# Sequential editing of a minibinder against a DUF4376 domain-containing protein

The target is a bacterial DUF4376 domain-containing protein.

Target sequence: MIHYDFKPSKLEANGNGSYTYRWDIQEVQVENHFGEAGDNEQTEAGQTTKWTCNEVVVWGMVTNDKLKKAVITHLWDSDKEAKIVNDYNAAQLGILTERSATDDYKEYLQKRKAIKEMIDNDCKELNIIL

Starting binder sequence: NQKKRLKLQLLEQQMEALIQKMKKLHKQEQKIKRRMRAVKSAGGSSSKRRKRRKIRKYRRQIAKIKRKMRKLNRKVQRLERKYIKLVKQ

Predicted structure:
């Protein structure tokens, strides 16, 4: 999770042949509390506006498939994916009595689908035609 | 159309080759930035003048790499335009 002082762009050309793709761009209010009101350097409303997001870097021509691969690989490396699938398979075979193995696999698949749908929509908005 | 497909594949290979060169240059840039940070954080006996000279040398190397990357990026963008034009035919 990355913080910015201003709303970052969804897609940024970095000027060196790479691009930064961002998602889940949210405006947040960060309270600065030390307990007492006189102890806060940002005591007015007690809040500072920041922007949070996730981001990945891709190189060369930006395409739908490249963004999907970059984001999915960022969220789940090969070891994480293997663990989720192996735990699910072990639970189905009765080898693992893990209470969360099936739920973890379902959550993973749901998140993966949501990421792909998000990127499809973002490509449409960004006029990424490939 | 097989001829169109072959032209697209050639453009993809050319763009990928350029992108790999740009990735190598990026890695070199990051390596030089790490060396520069190490000089800035180094305590010890070196005079301030010697530190500044090393930092200026690193900055020149980074600037040279950035110029090379910009040239390669312009080539990639030209190939991307050709690629898109061909896809639309």
């Amino acid at each position: 999770m990355i913080h910015y002082d201003f709303k970052p762009s969804k897609l940024e050309a970095n000027g060196n042949g790479s691009y930064t793709y961002r998602w889940d761009i949210q405006e947040v209010q960060v309270e600065n509390h030390f307990g007492e009101a006189g102890d806060n350097e940002q005591t007015e409303a007690g809040q500072t506006t920041k922007w949070t997001c996730n981001e990945v870097v891709v190189w060369g021509m930006v395409t739908n498939d490249k963004l999907k691969k970059a984001v999915i690989t960022h969220l789940w490396d090969s070891d994480k994916e293997a663990k989720i699938v192996n735990d699910y398979n072990a639970a189905q075979l009765g080898i693992l009595t893990e209470r969360s193995a099936t739920d973890d696999y379902k959550e993973y698949l749901q998140k993966r689908k949501a990421i792909k749908e998000m990127i499809d929509n973002d490509c449409k908005e960004l006029n990424i035609i490939l | 159309n097989q001829k169109k497909r072959l032209k697209l594949q050639l453009l993809e290979q050319q763009m990928e080759a350029l992108i790999q060169k740009m990735k190598k240059l990026h890695k070199q840039e990051q390596k030089i930035k790490r060396r520069m940070r190490a000089v800035k954080s180094a305590g010890g006996s070196s005079s301030k003048r010697r530190k500044r000279r090393k930092i200026r040398k690193y900055r020149r190397q980074i600037a040279k790499i950035k110029r090379k990357m910009r040239k390669l990026n312009r080539k990639v963008q030209r190939l991307e335009r050709k690629y898109i034009k061909l896809v639309k035919q």

All structures and effects described here are computed predictions rather than measurements, and real binding may differ.

## Round 1: N73D+V76L+E80I

The predicted effect of N73D+V76L+E80I, relative to the starting design, is to improve binding. All three edits lie in the binder's second helix. D73, like the asparagine before it, rests against target loop residues N16 and G17, while L76 just reaches target G17 and G60, where valine makes no stable contact. I80 gives up glutamate's hydrogen bond to the backbone of target M61 but stays against that residue, and binder M69 loses contact with target W59.

More nonpolar surface near target G60 and M61 may outweigh these losses, although no single edit can be credited. This variant becomes the working design.

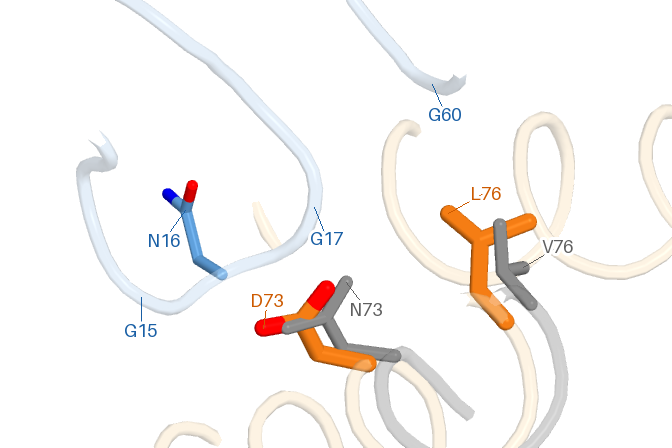
N73D and V76L near target G15, N16, G17 and G60, with old side chains in gray, new ones in orange and target residues in blue. The close-ups each come from a single predicted structure, whose polar contacts are dashed; the description keeps to bonds found in a majority of the models.

## Round 2: R78A

The modelled binding of the R78A variant parallels that of the working design. Neither arginine nor alanine at this second-helix position engages the target consistently, which probably explains why the charge is dispensable. The edit is not retained.

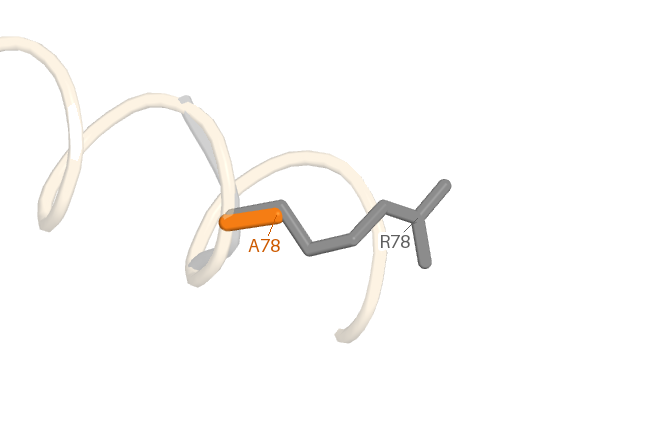
R78A, with no target residue near enough to be shown.

## Round 3: K88Q

Adding K88Q to the binder is expected to leave binding about the same. Near the end of the second helix, lysine only grazes target I129, whereas glutamine lies against it. The closer contact brings no evident benefit, and K88 stays.

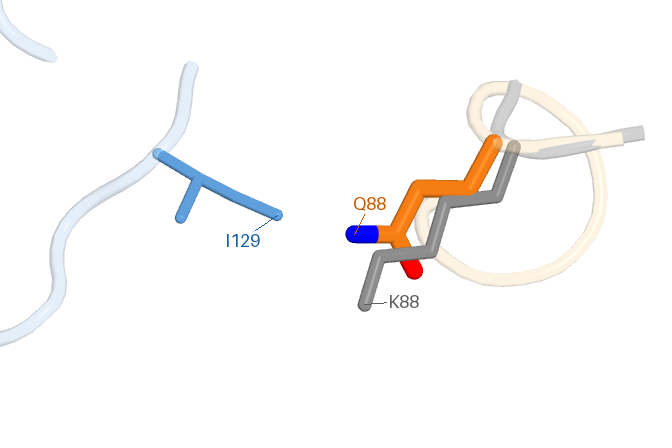
K88Q beside target I129.

## Round 4: K23E+L76W+Y83R

With K23E+L76W+Y83R, the binder is predicted to hold the target much as before. In the first helix, E23 preserves lysine's contact with target W59. The larger W76 forms a hydrogen bond to target Y19 and covers target G60 and M61, while binder I19 and M22 gain contacts with target G17 and N16, respectively. However, R83 keeps only M61 of tyrosine's two target partners, losing L130, and binder I80 separates from target M61. Gains and losses may cancel, and the working design is unchanged.

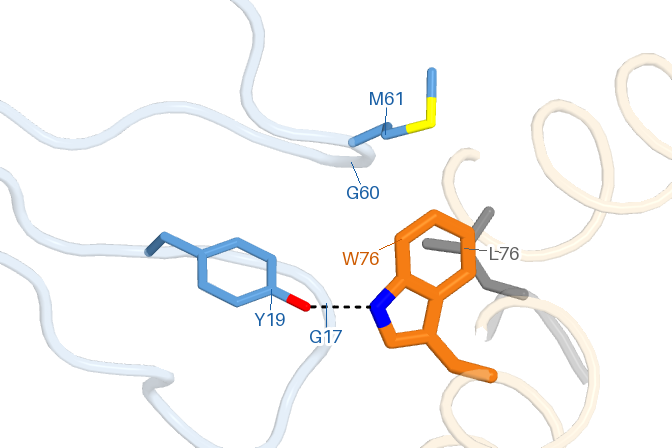
L76W among target G17, Y19, G60 and M61.

## Round 5: L86I

The L86I edit is essentially neutral with respect to computed affinity. Neither side chain at this second-helix position has a lasting target contact. Neighboring binder V87 settles against target L130 without apparent advantage, and L86 is kept.

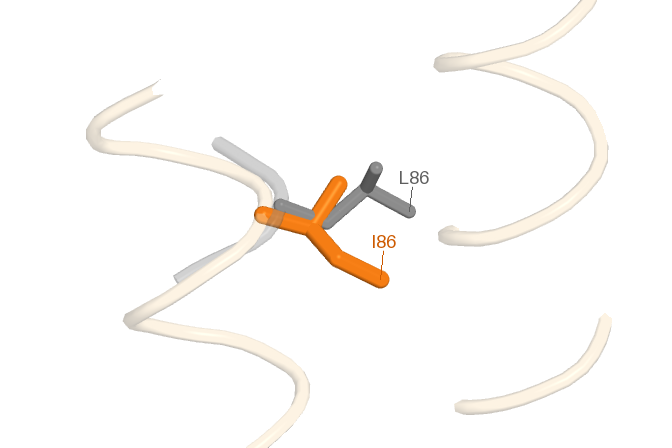
L86I, with no target residue within drawing range.

## Round 6: D73E+L76F+I80V

What D73E+L76F+I80V does to predicted binding is essentially nothing. E73 exchanges aspartate's packing against target N16 and G17 for contact with target G15 and a hydrogen bond to the G17 backbone. F76 lies more fully on target G60 than leucine does, and V80 still meets target M61. Binder I19 and M22 again pick up target G17 and N16. The second helix seems to tolerate this alternative set of acidic and nonpolar side chains, but the edits are not adopted.

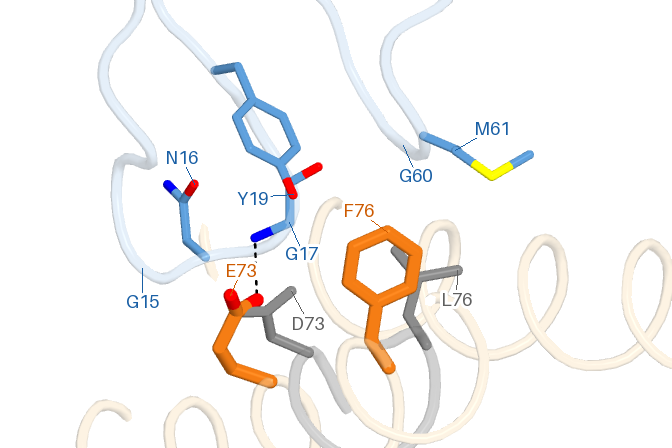
D73E and L76F with target G15, N16, G17, Y19, G60 and M61.

## Round 7: I19L+R70Y+D73K

The I19L+R70Y+D73K variant falls far short of the working design in predicted binding. Before the edits, first-helix I19 sits on target G60, R70 brushes target G15, and D73 lies against target N16 and G17. The variant cannot be placed reliably on the target, so its contacts are unknown. Altered branching at position 19 or charge reversal at 73 could be responsible, but neither is separated from R70Y. All three edits are discarded.

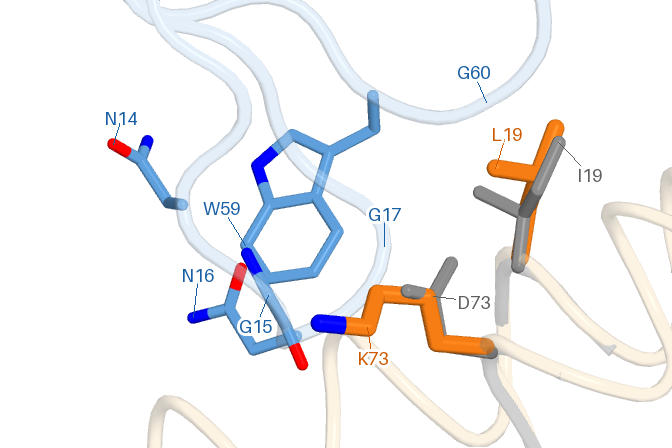
I19L and D73K, superimposed on the working design's pose, with target N14, G15, N16, G17, W59 and G60.

## Round 8: I19F+H26W+D73E

Introducing I19F+H26W+D73E is expected to make binding much weaker. Larger aromatic groups replace I19, which meets target G60, and H26, which meets target W59, and no dependable binding arrangement emerges. Because D73E is tolerated in round 6, albeit with other edits, added bulk on the first helix is the likelier cause. The variant is set aside.

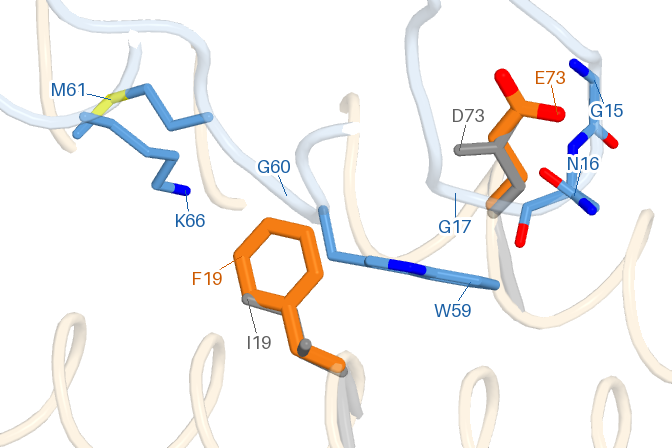
I19F and D73E, overlaid on the working design's pose, with target G15, N16, G17, W59, G60, M61 and K66.

## Round 9: I19Y

With I19Y, the binder is predicted to engage the target far less avidly. This edit alone replaces a defined contact on target G60 with an uncertain placement of the whole binder. Glycine has no side chain, so isoleucine presumably fits closely against the target backbone. A strict shape requirement would also agree with the leucine and phenylalanine variants. I19 remains.

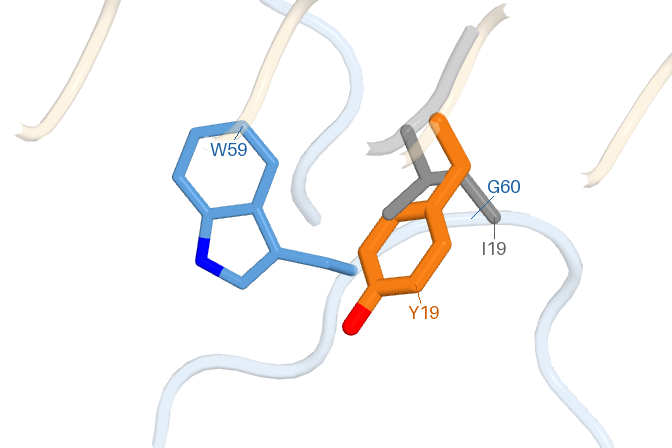
I19Y with target W59 and G60.

## Round 10: M22T+K23V+I80V

The M22T+K23V+I80V combination reduces computed affinity. In the first helix, T22 contacts target W59 in place of methionine's partner, target G17. V23 and V80 maintain the contacts with target W59 and M61, respectively, while binder M69 gains target W59 and binder L76 closes on target G60. These contacts do not explain the decline, although two new β-branched residues could make the first helix less stable. The edits are dropped.

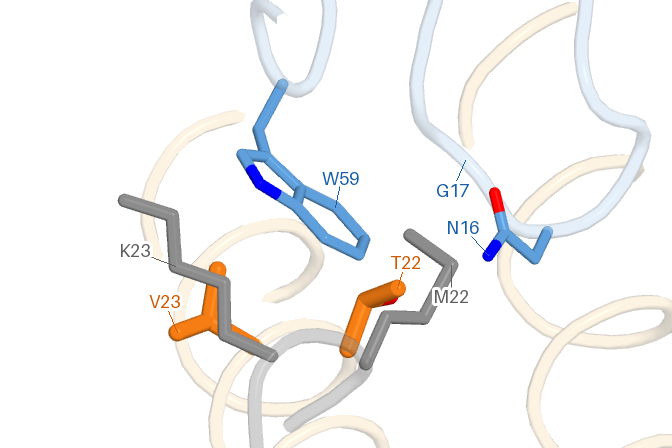
M22T and K23V near target N16, G17 and W59.

## Round 11: L76K

The modelled effect of L76K is to reduce binding sharply. Leucine only skims target G17 and G60, whereas lysine donates a hydrogen bond to the G17 backbone and lies against G60. Partly removing a charge from water may cost more than these contacts return, consistent with the tolerance of uncharged tryptophan and phenylalanine in rounds 4 and 6. L76 is kept.

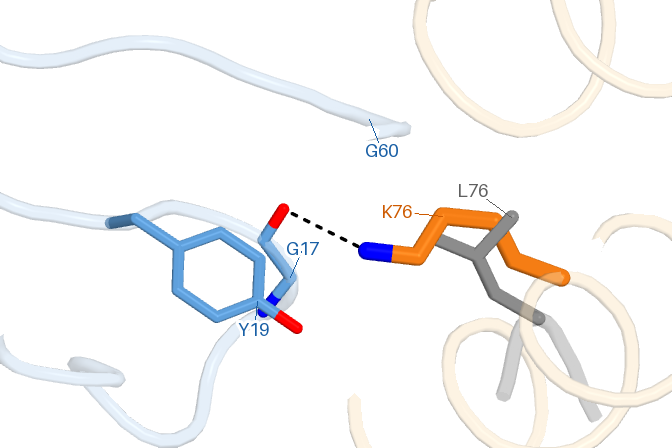
L76K beside target G17, Y19 and G60.

## Round 12: K23F+Q77S+I84W

In predicted binding, the K23F+Q77S+I84W variant greatly underperforms the working design. F23 stays on target W59, but the short S77 loses glutamine's hydrogen bond to target Y19. W84 presses against target I129, where isoleucine lightly touches both I129 and L130, and binder D73 gains a hydrogen bond to the backbone of target G17. Either new aromatic group or the lost bond could account for the result. None of the edits is carried forward.

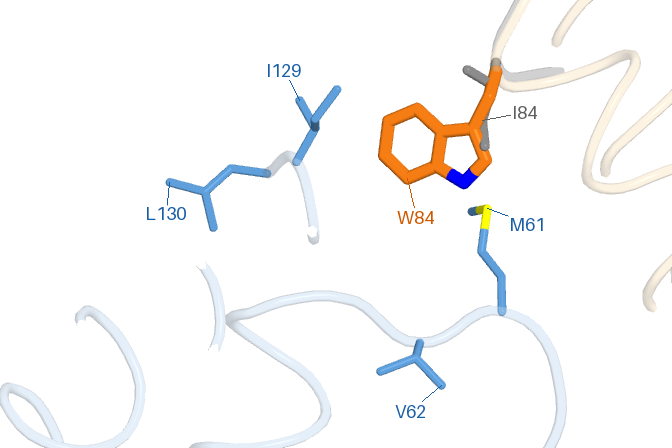
I84W with target M61, V62, I129 and L130.

## Round 13: M69N

Adding M69N should make little difference to modelled binding. Methionine and asparagine both contact target N16 from the second helix, suggesting that this polar loop residue does not need a hydrophobic partner here. The working design retains M69.

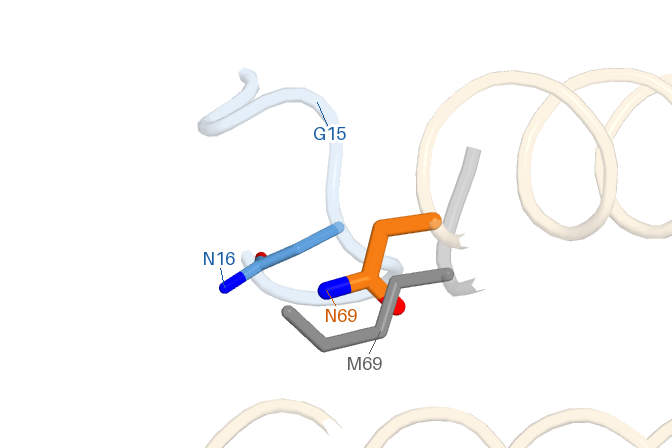
M69N near target G15 and N16.

## Round 14: K23T

With K23T, the binder is expected to bind less avidly. Both side chains touch target W59, but lysine's long, flexible chain may cover the indole ring better than threonine can. Glutamate is tolerated in round 4, whereas valine and phenylalanine appear in poorer variants, so reach and flexibility may matter more than charge. K23 stays.

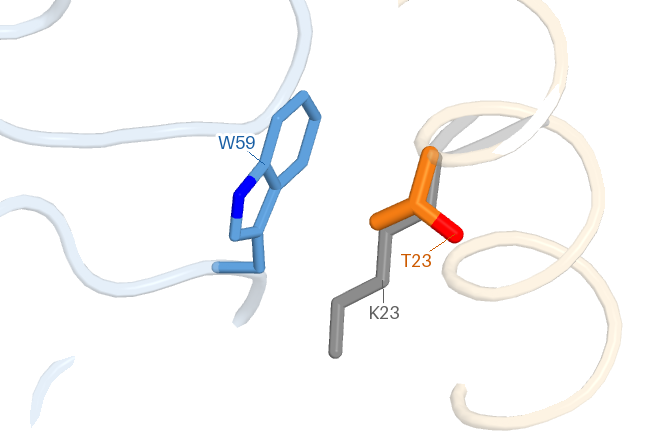
K23T beside target W59.

## Round 15: M22I+D73A+I80L

The M22I+D73A+I80L combination strongly reduces predicted affinity. Position 22 shifts from target G17 to W59, and A73 keeps target N16 but loses G17. L80 remains on target M61, while binder M15 and M69 gain target M61 and W59, respectively. Withdrawal from target G17, loss of the acidic group or β-branching at position 22 may contribute, but their effects cannot be separated. The variant is not adopted.

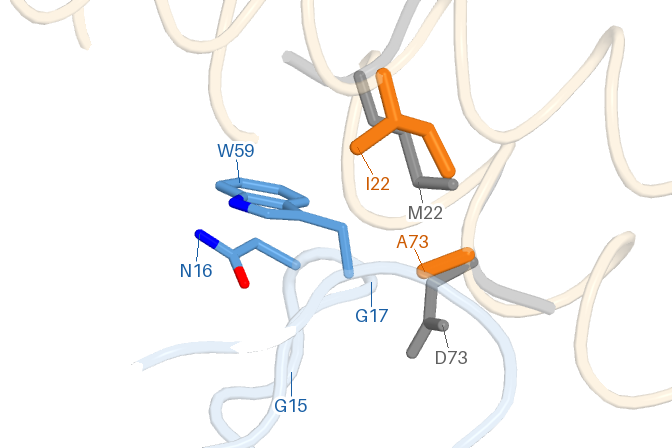
D73A and M22I with target G15, N16, G17 and W59.

## Round 16: Q77N

Relative to the working design, Q77N does essentially nothing to computed binding. The shorter amide loses the hydrogen bond to target Y19 and scarcely reaches that residue. Binder D73 meanwhile gains a hydrogen bond to the backbone of target G17, which may compensate. Q77 is retained.

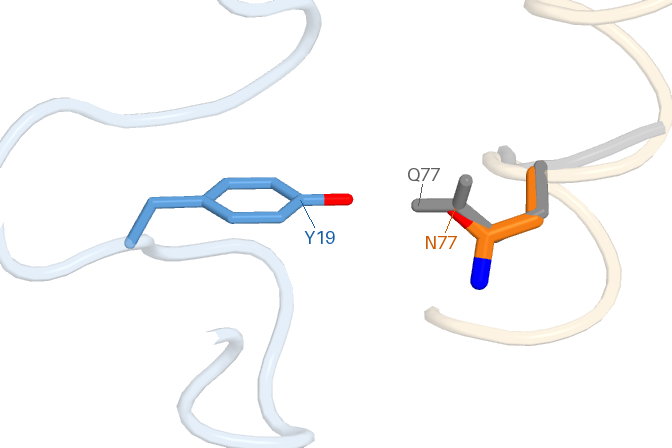
Q77N beside target Y19.

## Round 17: M22L

The M22L variant outperforms the working design in predicted binding. Methionine contacts target G17, whereas leucine bridges target N16 and W59. Binder D73 also forms the hydrogen bond to the backbone of target G17, and binder I84 comes to rest on target M61.

Reaching target W59 is unlikely to be the whole explanation, since threonine and isoleucine do so in rounds 10 and 15, though alongside other edits. Leucine may combine a better fit with its greater preference for helices. M22L enters the working design.

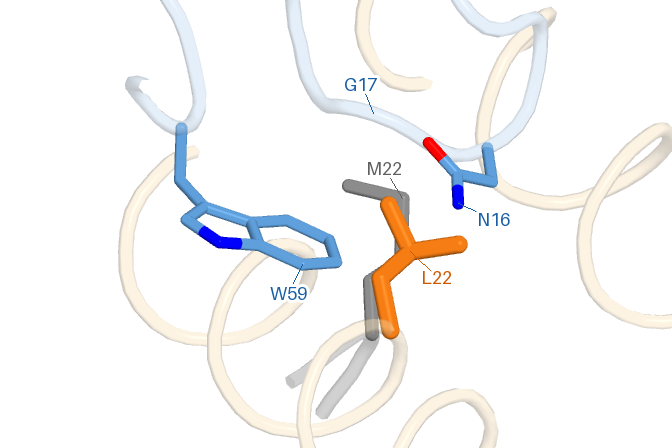
M22L among target N16, G17 and W59.

## Round 18: V87I

Adding V87I is expected to leave binding much as it is. The extra carbon turns a glancing contact with target L130 into a fuller one, but as in round 3, closer packing at the end of the second helix yields no clear gain. V87 is kept.

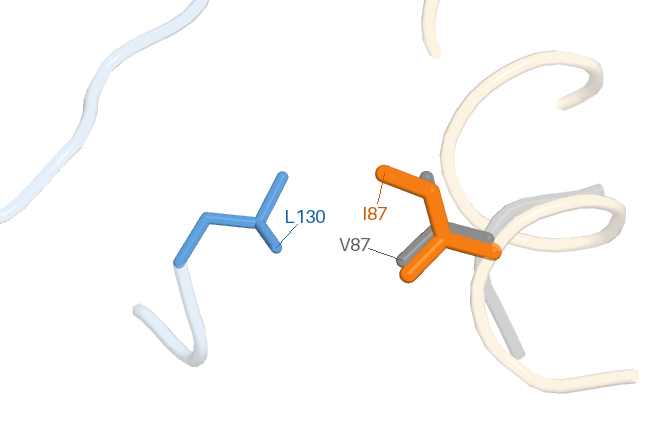
V87I beside target L130.

## Final design and target preferences

The best design carries M22L+N73D+V76L+E80I, from rounds 1 and 17. It has a confidently modelled interface and is predicted to bind far better than the starting design.

Final binder sequence: NQKKRLKLQLLEQQMEALIQKLKKLHKQEQKIKRRMRAVKSAGGSSSKRRKRRKIRKYRRQIAKIKRKMRKLDRKLQRLIRKYIKLVKQ

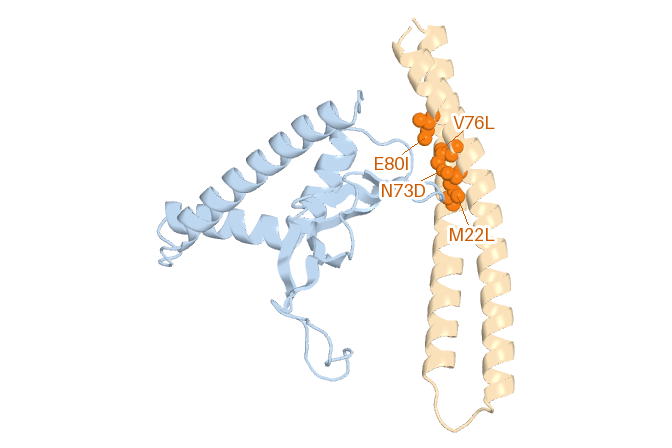
The final complex, with the target in pale blue, the binder in pale orange and side chains that differ from the start as orange spheres.

On the binder's first helix, the predictions favor isoleucine at 19 against target G60, leucine at 22 between target N16 and W59, and a long, flexible side chain at 23 along W59. Binder H26 also contacts target W59 but is never varied alone.

On the second helix, they favor an acidic residue at 73 beside the target G15–G17 loop, an uncharged, hydrophobic residue at 76 and an aliphatic residue at 80 on target M61, although this evidence comes largely from combined edits. Binder Q77 hydrogen-bonds to target Y19, and binder Y83 and I84 add packing around target M61. The edits tried at binder positions 69, 78 and 86–88 matter little.

The predictions argue against replacing I19, particularly with an aromatic residue, and against threonine at 23 or lysine at 76. Overall, they favor well-fitted nonpolar packing around target W59, G60 and M61 over simply adding contacts.